# Editing a nanobody against a YbaB/EbfC family protein

The target was a YbaB/EbfC family DNA-binding protein from Actinomadura logoneensis.

Target sequence: MGMGDLDEAANRMSIIEDQVTEYTNRLDSAFALVSSSFFVGEIGDGLGTVVINGAGDLVEVNFAPERVCETRAQELSEKLMAALASARAEKFERLRGDLKRAAREIIF

Starting nanobody, numbered sequentially along the chain: EVQLVESGGGVVQPGGSLRLSCVASRIISSINIMAWYRQTPGNQRDWLATILRSGRTNYADSVKGRFTVSRDNAKNTVYLQMNSLRPEDTALYYCRDETGDYWGQGTLVTVSS

The two are predicted to dock like this:
Amino acid sequence: MGMGDLDEAANRMSIIEDQVTEYTNRLDSAFALVSSSFFVGEIGDGLGTVVINGAGDLVEVNFAPERVCETRAQELSEKLMAALASARAEKFERLRGDLKRAAREIIF
Amino acid sequence: EVQLVESGGGVVQPGGSLRLSCVASRIISSINIMAWYRQTPGNQRDWLATILRSGRTNYADSVKGRFTVSRDNAKNTVYLQMNSLRPEDTALYYCRDETGDYWGQGTLVTVSS
């Protein structure tokens, strides 16, 4: 058990550390991409759309004014909440897919 | 379905400016999210800028202050004004309808010293 065995072990640890760093960077990139993105939810029956940002904040609501005027408030409220849920689901699916892809590129 | 056509690419010197255009086949006032991306060979597409239906914008840090996205609903066009161009801005530039996941064919920008 000489000094060459300790050097080889140190080199192997450095390789592992580099691989862990690479994996972490890819995960961080996936989070950053989703954080800078926007996601749309459709308000049913052509009433419009909602948009959320990567943090999940509602940033925009677009109504079709003619259709909204003909829609009961409770019905519009329900469809708006469903549209928001749909936008959030799209965000989570995008993130899940990006993270899954990042994990598949390096196997230890 | 949306068809998007980019134009305005070309060769410019460092420090120069270009304005890219993206013409859509359907009324852009009904498109909730339009974005600009760029791609260099062998790399994934990088997001640059987004413009919402309301006119709200967001920019990647690498281009903030140099690039401006805008839209003209009457001309059915989204623009990317690129100022203070650098050699690292050389890329194929794409516009995208993020809502429907439609892309243009791209326009090449070359910044040559």
């Amino acid at each position: 058990m000489g000094m060459g065995d300790l050097d080889e072990a140190a080199n192997r640890m450095s390789i592992i550390e580099d691989q862990v760093t690479e994996y972490t960077n890819r995960l961080d990139s996936a989070f950053a991409l989703v954080s800078s993105s926007f996601f749309v939810g459709e308000i049913g029956d052509g009433l419009g759309t909602v948009v959320i940002n990567g943090a999940g904040d509602l940033v925009e609501v677009n109504f079709a004014p003619e259709r909204v005027c003909e829609t009961r408030a409770q019905e519009l409220s329900e469809k708006l909440m469903a549209a928001l849920a749909s936008a959030r689901a799209e965000k989570f699916e995008r993130l899940r897919g990006d993270l899954k892809r990042a994990a598949r590129e390096i196997i230890f | 379905e949306v068809q998007l056509v980019e134009s305005g690419g070309g060769v410019v010197q460092p420090g120069g400016s270009l304005r890219l255009s993206c013409v859509a086949s359907r009324i852009i006032s009904s498109i909730n999210i339009m974005a600009w991306y760029r791609q260099t060979p062998g790399n994934q597409r990088d997001w640059l800028a987004t413009i919402l239906r309301s006119g709200r914008t967001n920019y990647a840090d690498s281009v903030k202050g140099r690039f401006t996205v805008s839209r003209d609903n009457a001309k059915n066009t989204v623009y990317l004004q690129m100022n203070s161009l650098r050699p690292e801005d050389t890329a194929l530039y794409y516009c995208r309808d993020e809502t429907g996941d439609y892309w243009g064919q791209g326009t090449l920008v070359t910044v040559s010293s």

Every structure and effect described here came from computational prediction, not from measurement.

## The binding loops

Step 1 made the edit Glu98→Asp in the nanobody's CDR3. The starting design had no reliable placement on the target, so its residues had no assignable contacts. The calculation was essentially indifferent to the shorter acid, and the placement stayed uncertain. The starting sequence remained the working design.

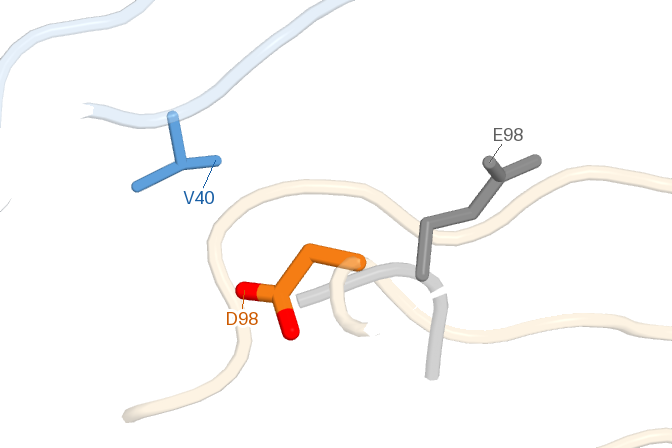
Glu98→Asp with target Val40, showing the old side chain in gray, the new one in orange and the target in blue. In every panel, a dashed line is a polar contact in that particular model; some don't hold up in repeat predictions, and the text doesn't count them.

Step 2 brought Leu52→Gly/Asn58→Arg into CDR2, removing one side chain and adding a positive charge. The pair underperformed in silico, with no dependable pose to show why.

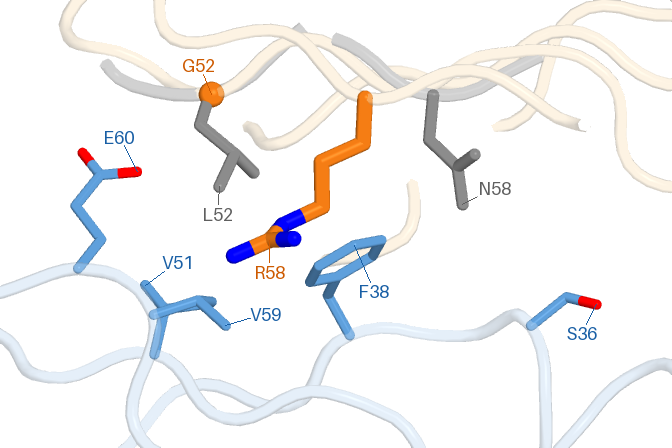
Leu52→Gly/Asn58→Arg with target Phe38, Val51, Val59 and Glu60.

Step 3 combined CDR2 and CDR3 edits, Arg53→Asn/Thr99→His. The variant came out about level with the working design, still lacked a settled pose, and was not kept.

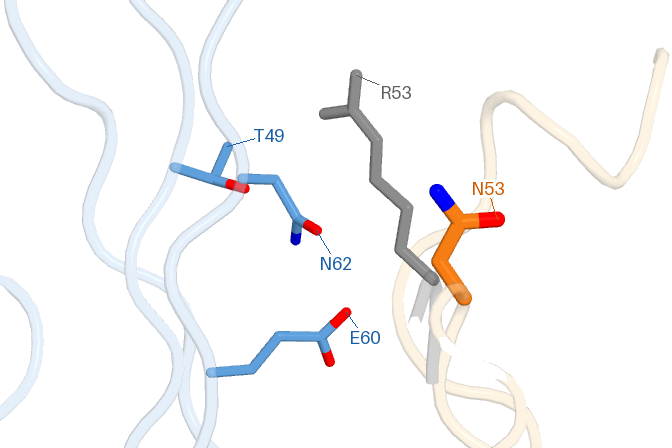
Arg53→Asn with target Thr49, Glu60 and Asn62.

Step 4, Ile33→Phe/Arg53→Asp, put a ring in CDR1 and reversed a CDR2 charge. The calculation disfavored it, and the binding mode remained unresolved.

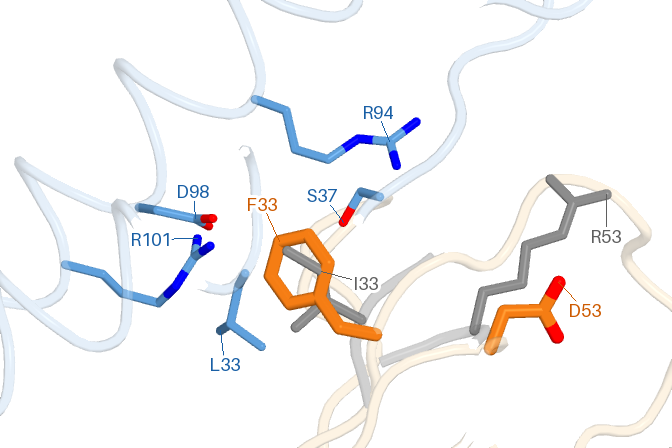
Ile33→Phe/Arg53→Asp with target Leu33, Ser37 and Arg94, the old binder laid onto the new pose.

Step 5 tested Arg53→Asn alone. This underperformed in silico, again without trustworthy contacts. Comparison with step 3 suggested that His99 might have offset the cost there.

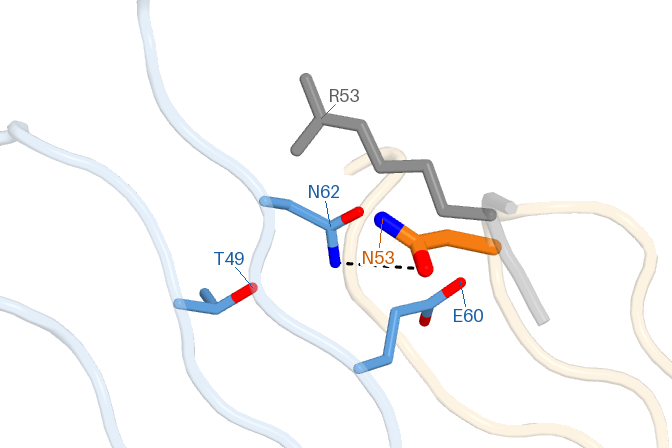
Arg53→Asn with target Thr49, Glu60 and Asn62.

Step 6 altered three charges through Asn32→Arg/Leu52→Arg/Arg53→Glu. The set was disfavored by the calculation and gave no firm pose, and no single edit could be blamed.

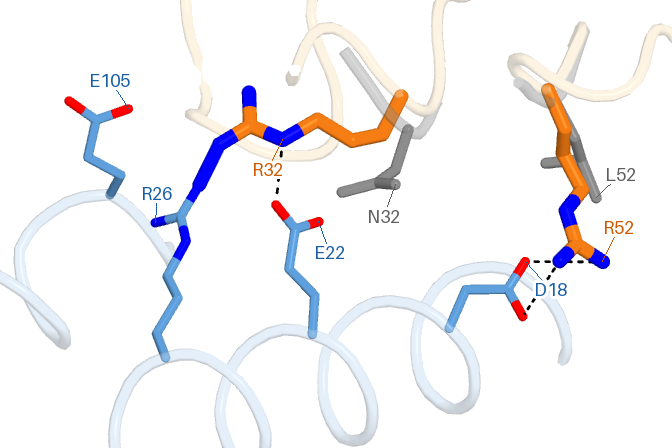
Asn32→Arg/Leu52→Arg with target Asp18, Glu22, Arg26 and Glu105, the old binder laid onto the new pose.

## The CDR2 loop

In step 7, Leu52→Arg/Arg56→Leu made a hydrophobic and a charged side chain trade places. The swap underperformed in silico and left the nanobody's position in doubt.

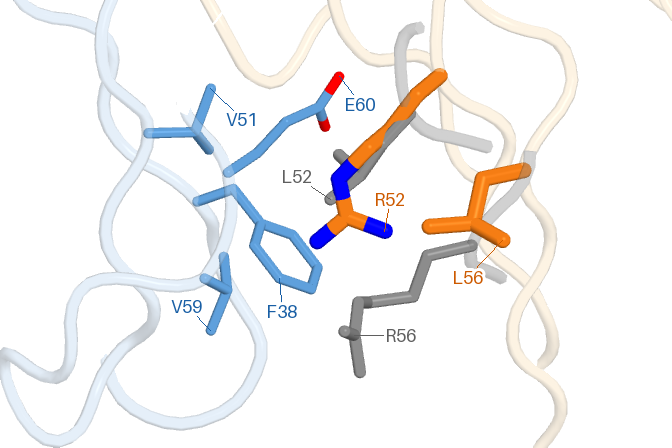
Leu52→Arg/Arg56→Leu with target Phe38, Val51, Val59 and Glu60.

Step 8 rewrote three consecutive residues, Leu52→Asn/Arg53→Tyr/Ser54→Asn. The calculation disfavored this variant, like every earlier one lacking Leu52, but offered no reliable structure to explain it.

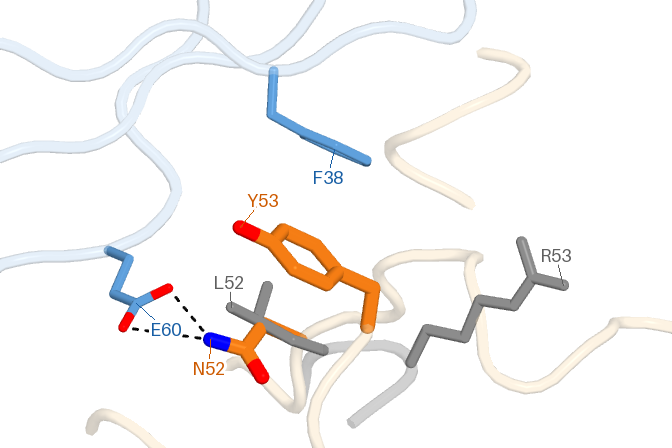
Leu52→Asn/Arg53→Tyr with target Phe38 and Glu60, the old binder laid onto the new pose.

Step 9 made the loop more hydrophobic with Ser54→Tyr/Arg56→Ile. The computed outcome hardly moved, no clear pose emerged, and the working design stayed as it was.

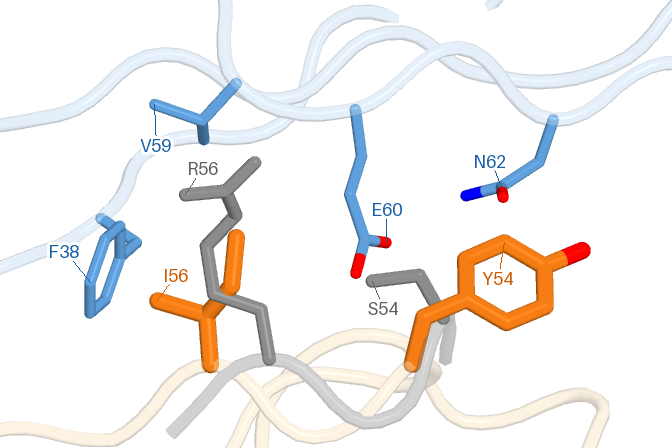
Ser54→Tyr/Arg56→Ile with target Phe38, Val59, Glu60 and Asn62.

Step 10 paired two edits, Arg53→Asn/Asn58→Leu. The variant outperformed the start in silico by a wide margin and became the working design. It had a defined pose, in which Asn53 hydrogen-bonded to target Asn62 and Leu58 lay against Phe38 in a target loop.

Since Arg53→Asn alone had been disfavored, the gain pointed to Leu58, although that edit was never tested without Asn53. A hydrocarbon side chain probably covered the aromatic ring better than an amide, which must give up hydrogen bonds to water when buried.

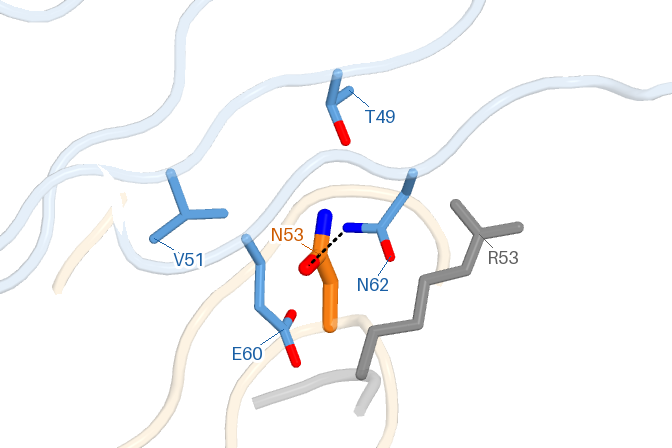
Arg53→Asn with target Thr49, Val51, Glu60 and Asn62.

## The loops facing target Phe38 and Glu60

Step 11 introduced Ile33→Val/Leu52→Ile/Asn53→Leu. Ile33 had rested on target Phe38 and Val40, Leu52 on target Phe38 and Glu60, and Asn53 had bonded to target Asn62. The combination was disfavored by the calculation.

Val33 kept both partners and added target Val51, while Ile52 touched Val51 and Glu60 but left Phe38. Leu53 found no lasting partner. Elsewhere, binder Glu98 gained a salt bridge to target Arg94, and binder Tyr37 lost its hydrogen bond to target Ser36. The lost hydrogen bonds and reduced coverage of Phe38 may have outweighed the additions.

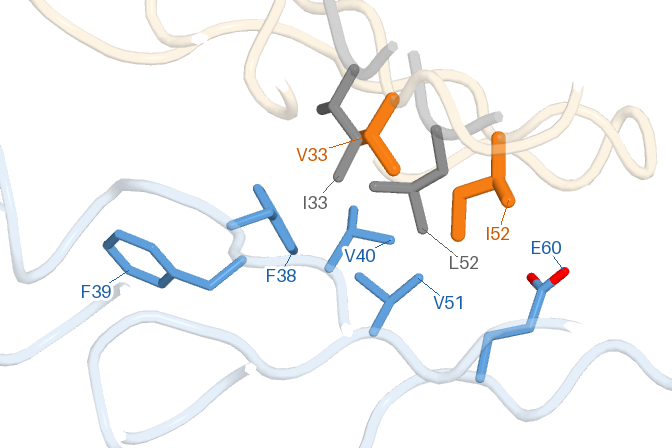
Ile33→Val/Leu52→Ile with target Phe38, Val40, Val51 and Glu60.

Step 12 made the edits Leu52→Glu/Arg56→Ser/Glu98→Asp. Leu52 had contacted target Phe38 and Glu60, and Arg56 had grazed target Val59 and Glu60. Glu98 had sat against target Ser37, hydrogen-bonding to the backbone of Phe38 and, through its own backbone, to Arg94. The variant underperformed badly in silico and lost its defined pose. Plausibly, Glu52 put a charge where Phe38 needed nonpolar cover and was also repelled by Glu60, though that edit was not isolated.

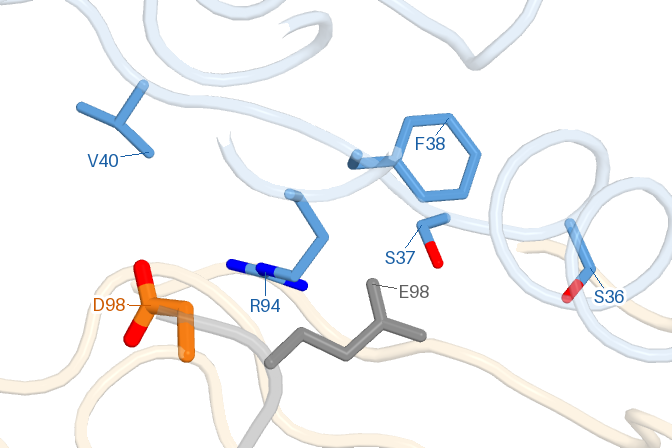
Glu98→Asp with target Ser37, Phe38 and Arg94, the variant laid onto the earlier design's pose.

Step 13, Ser54→Asp, replaced a residue that hydrogen-bonded to target Glu60. The calculation strongly disfavored it and could no longer place the nanobody reliably. Serine can donate a hydrogen bond to a carboxylate, whereas aspartate probably turned that attraction into repulsion.

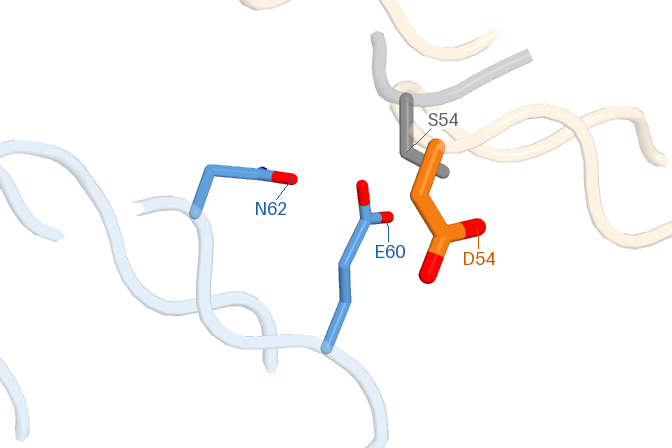
Ser54→Asp with target Glu60 and Asn62.

## CDR3 and the target helix at Arg94

Step 14 tested Asp101→Gln. Binder Asp101 had leaned on target Arg94 while lying near another acid, target Asp98. The neutral amide underperformed by a large margin in silico, and the pose became uncertain. Any relief from repulsion may have mattered less than losing a negative charge near Arg94.

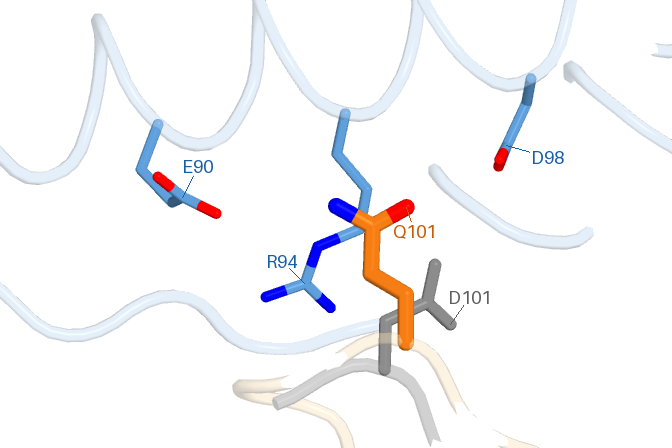
Asp101→Gln with target Glu90, Arg94 and Asp98.

Step 15 put a smaller neutral residue at the same spot, Asp101→Ser. This too was heavily disfavored by the calculation, leaving no dependable pose. With both a longer and a shorter replacement faring poorly, the carboxylate itself seemed important. The contacts did not settle whether it attracted Arg94 or supported the shape of CDR3.

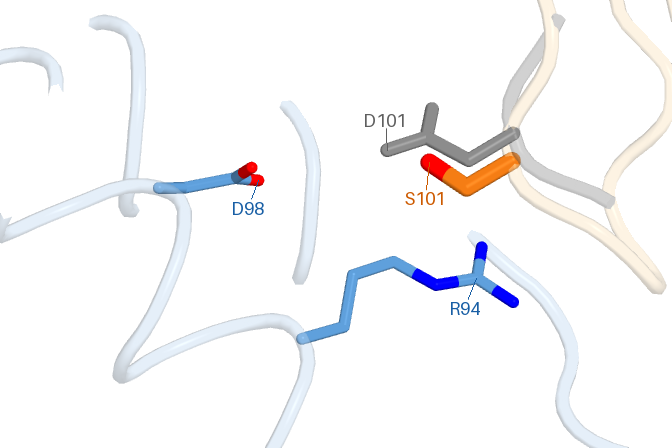
Asp101→Ser with target Arg94 and Asp98.

Step 16 applied Glu98→Asp alone, shortening the binder residue that touched target Ser37, Phe38 and Arg94. The calculation favored the edit, and it joined the working design. Binder Asp98 kept those contacts and added a salt bridge to Arg94, presumably because the shorter chain positioned its charge better.

The same edit had made no appreciable difference in step 1, perhaps because there was no settled interface to refine. Its benefit here also suggested that the loss in step 12 arose from one or both CDR2 edits.

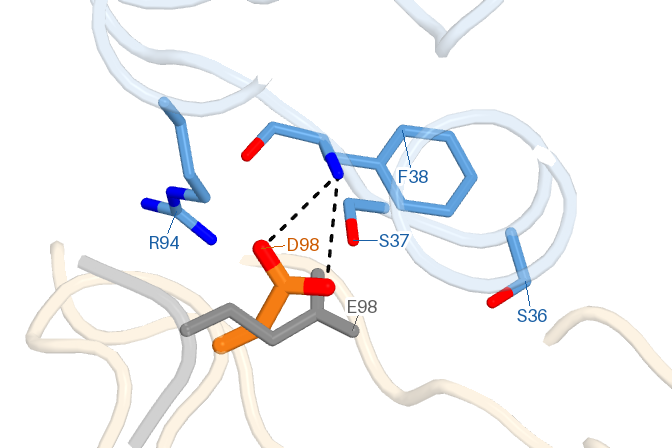
Glu98→Asp with target Ser36, Ser37, Phe38 and Arg94.

## The surface around target Phe38

Step 17 introduced Asn32→Gly/Leu58→Phe/Gly100→Arg. Leu58 had rested on target Phe38, while the other two residues had no persistent target partner. The trio outperformed the working design in silico and was carried forward.

Phe58 reached both Phe38 and Val59 of the target, and binder Leu52 gained a contact with target Val51. Gly32 and Arg100 made no steady contact. Broader hydrophobic packing by the ring was a likely reason, but indirect effects of the other two edits could not be excluded.

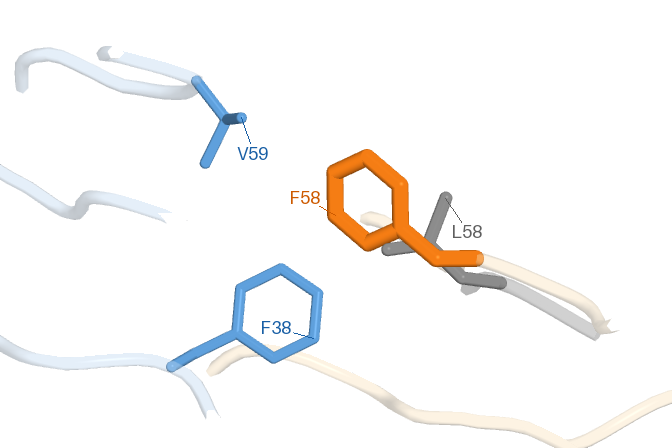
Leu58→Phe with target Phe38 and Val59.

Step 18, Phe58→Ser, put a small polar residue in place of the ring that spanned target Phe38 and Val59. It was strongly disfavored by the calculation. Ser58 only brushed Phe38 and no longer reached Val59, supporting the inference that this position needed hydrophobic bulk.

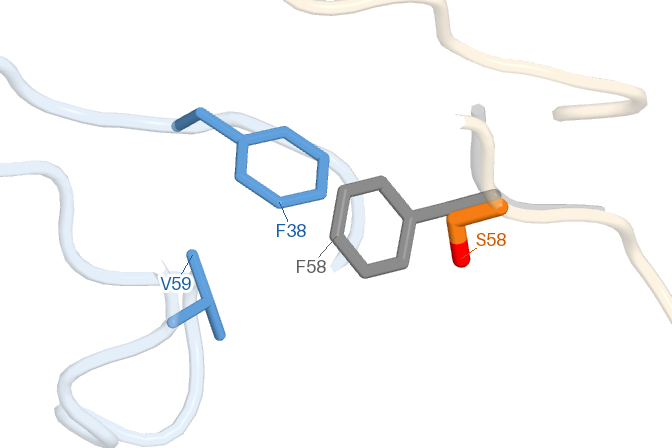
Phe58→Ser with target Phe38 and Val59.

## The whole interface

The best design overall came from step 17 and carried Asn32→Gly/Arg53→Asn/Asn58→Phe/Glu98→Asp/Gly100→Arg. It far outperformed the start in silico, with a confidently predicted interface.

Final sequence: EVQLVESGGGVVQPGGSLRLSCVASRIISSIGIMAWYRQTPGNQRDWLATILNSGRTFYADSVKGRFTVSRDNAKNTVYLQMNSLRPEDTALYYCRDDTRDYWGQGTLVTVSS

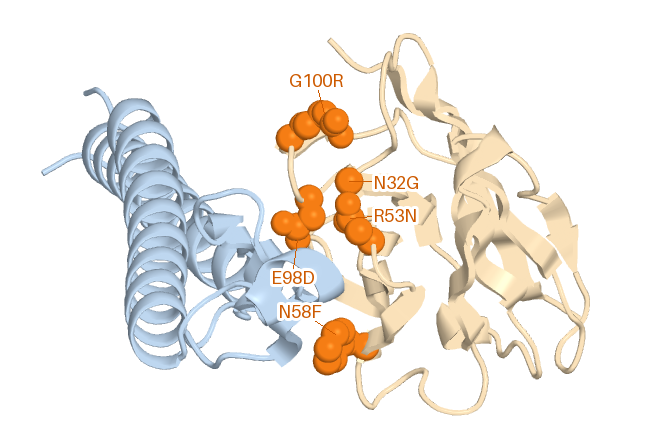
The final complex, with the target in pale blue, the binder in pale orange and side chains that differ from the start as orange spheres.

The predictions favored a binder that surrounded target Phe38, using Ile33, Thr50, Leu52 and a large hydrophobic residue at position 58, either leucine or, in the best design, phenylalanine. Along the neighbouring target strand, Ser54 hydrogen-bonded to Glu60 and Arg56 to the backbone of Val59. The earlier bond from Asn53 was not among the final contacts, so the case for that residue was weaker.

In CDR3, the predictions favored aspartate at both 98 and 101, the former bridging to target Arg94, while binder Arg96 hydrogen-bonded to target Ser37. The framework also took part, though it was never edited: Tyr37 and Trp103 met target Leu33, Tyr37 and Trp47 met target Ser36, and Gln44 bonded to target Ser29.

The predictions argued against a small polar residue at binder position 58, an acid at 54 facing target Glu60, and neutralizing Asp101 merely because a like charge lay nearby. They also favored keeping Leu52, since every variant that replaced it underperformed, although always in the company of other edits.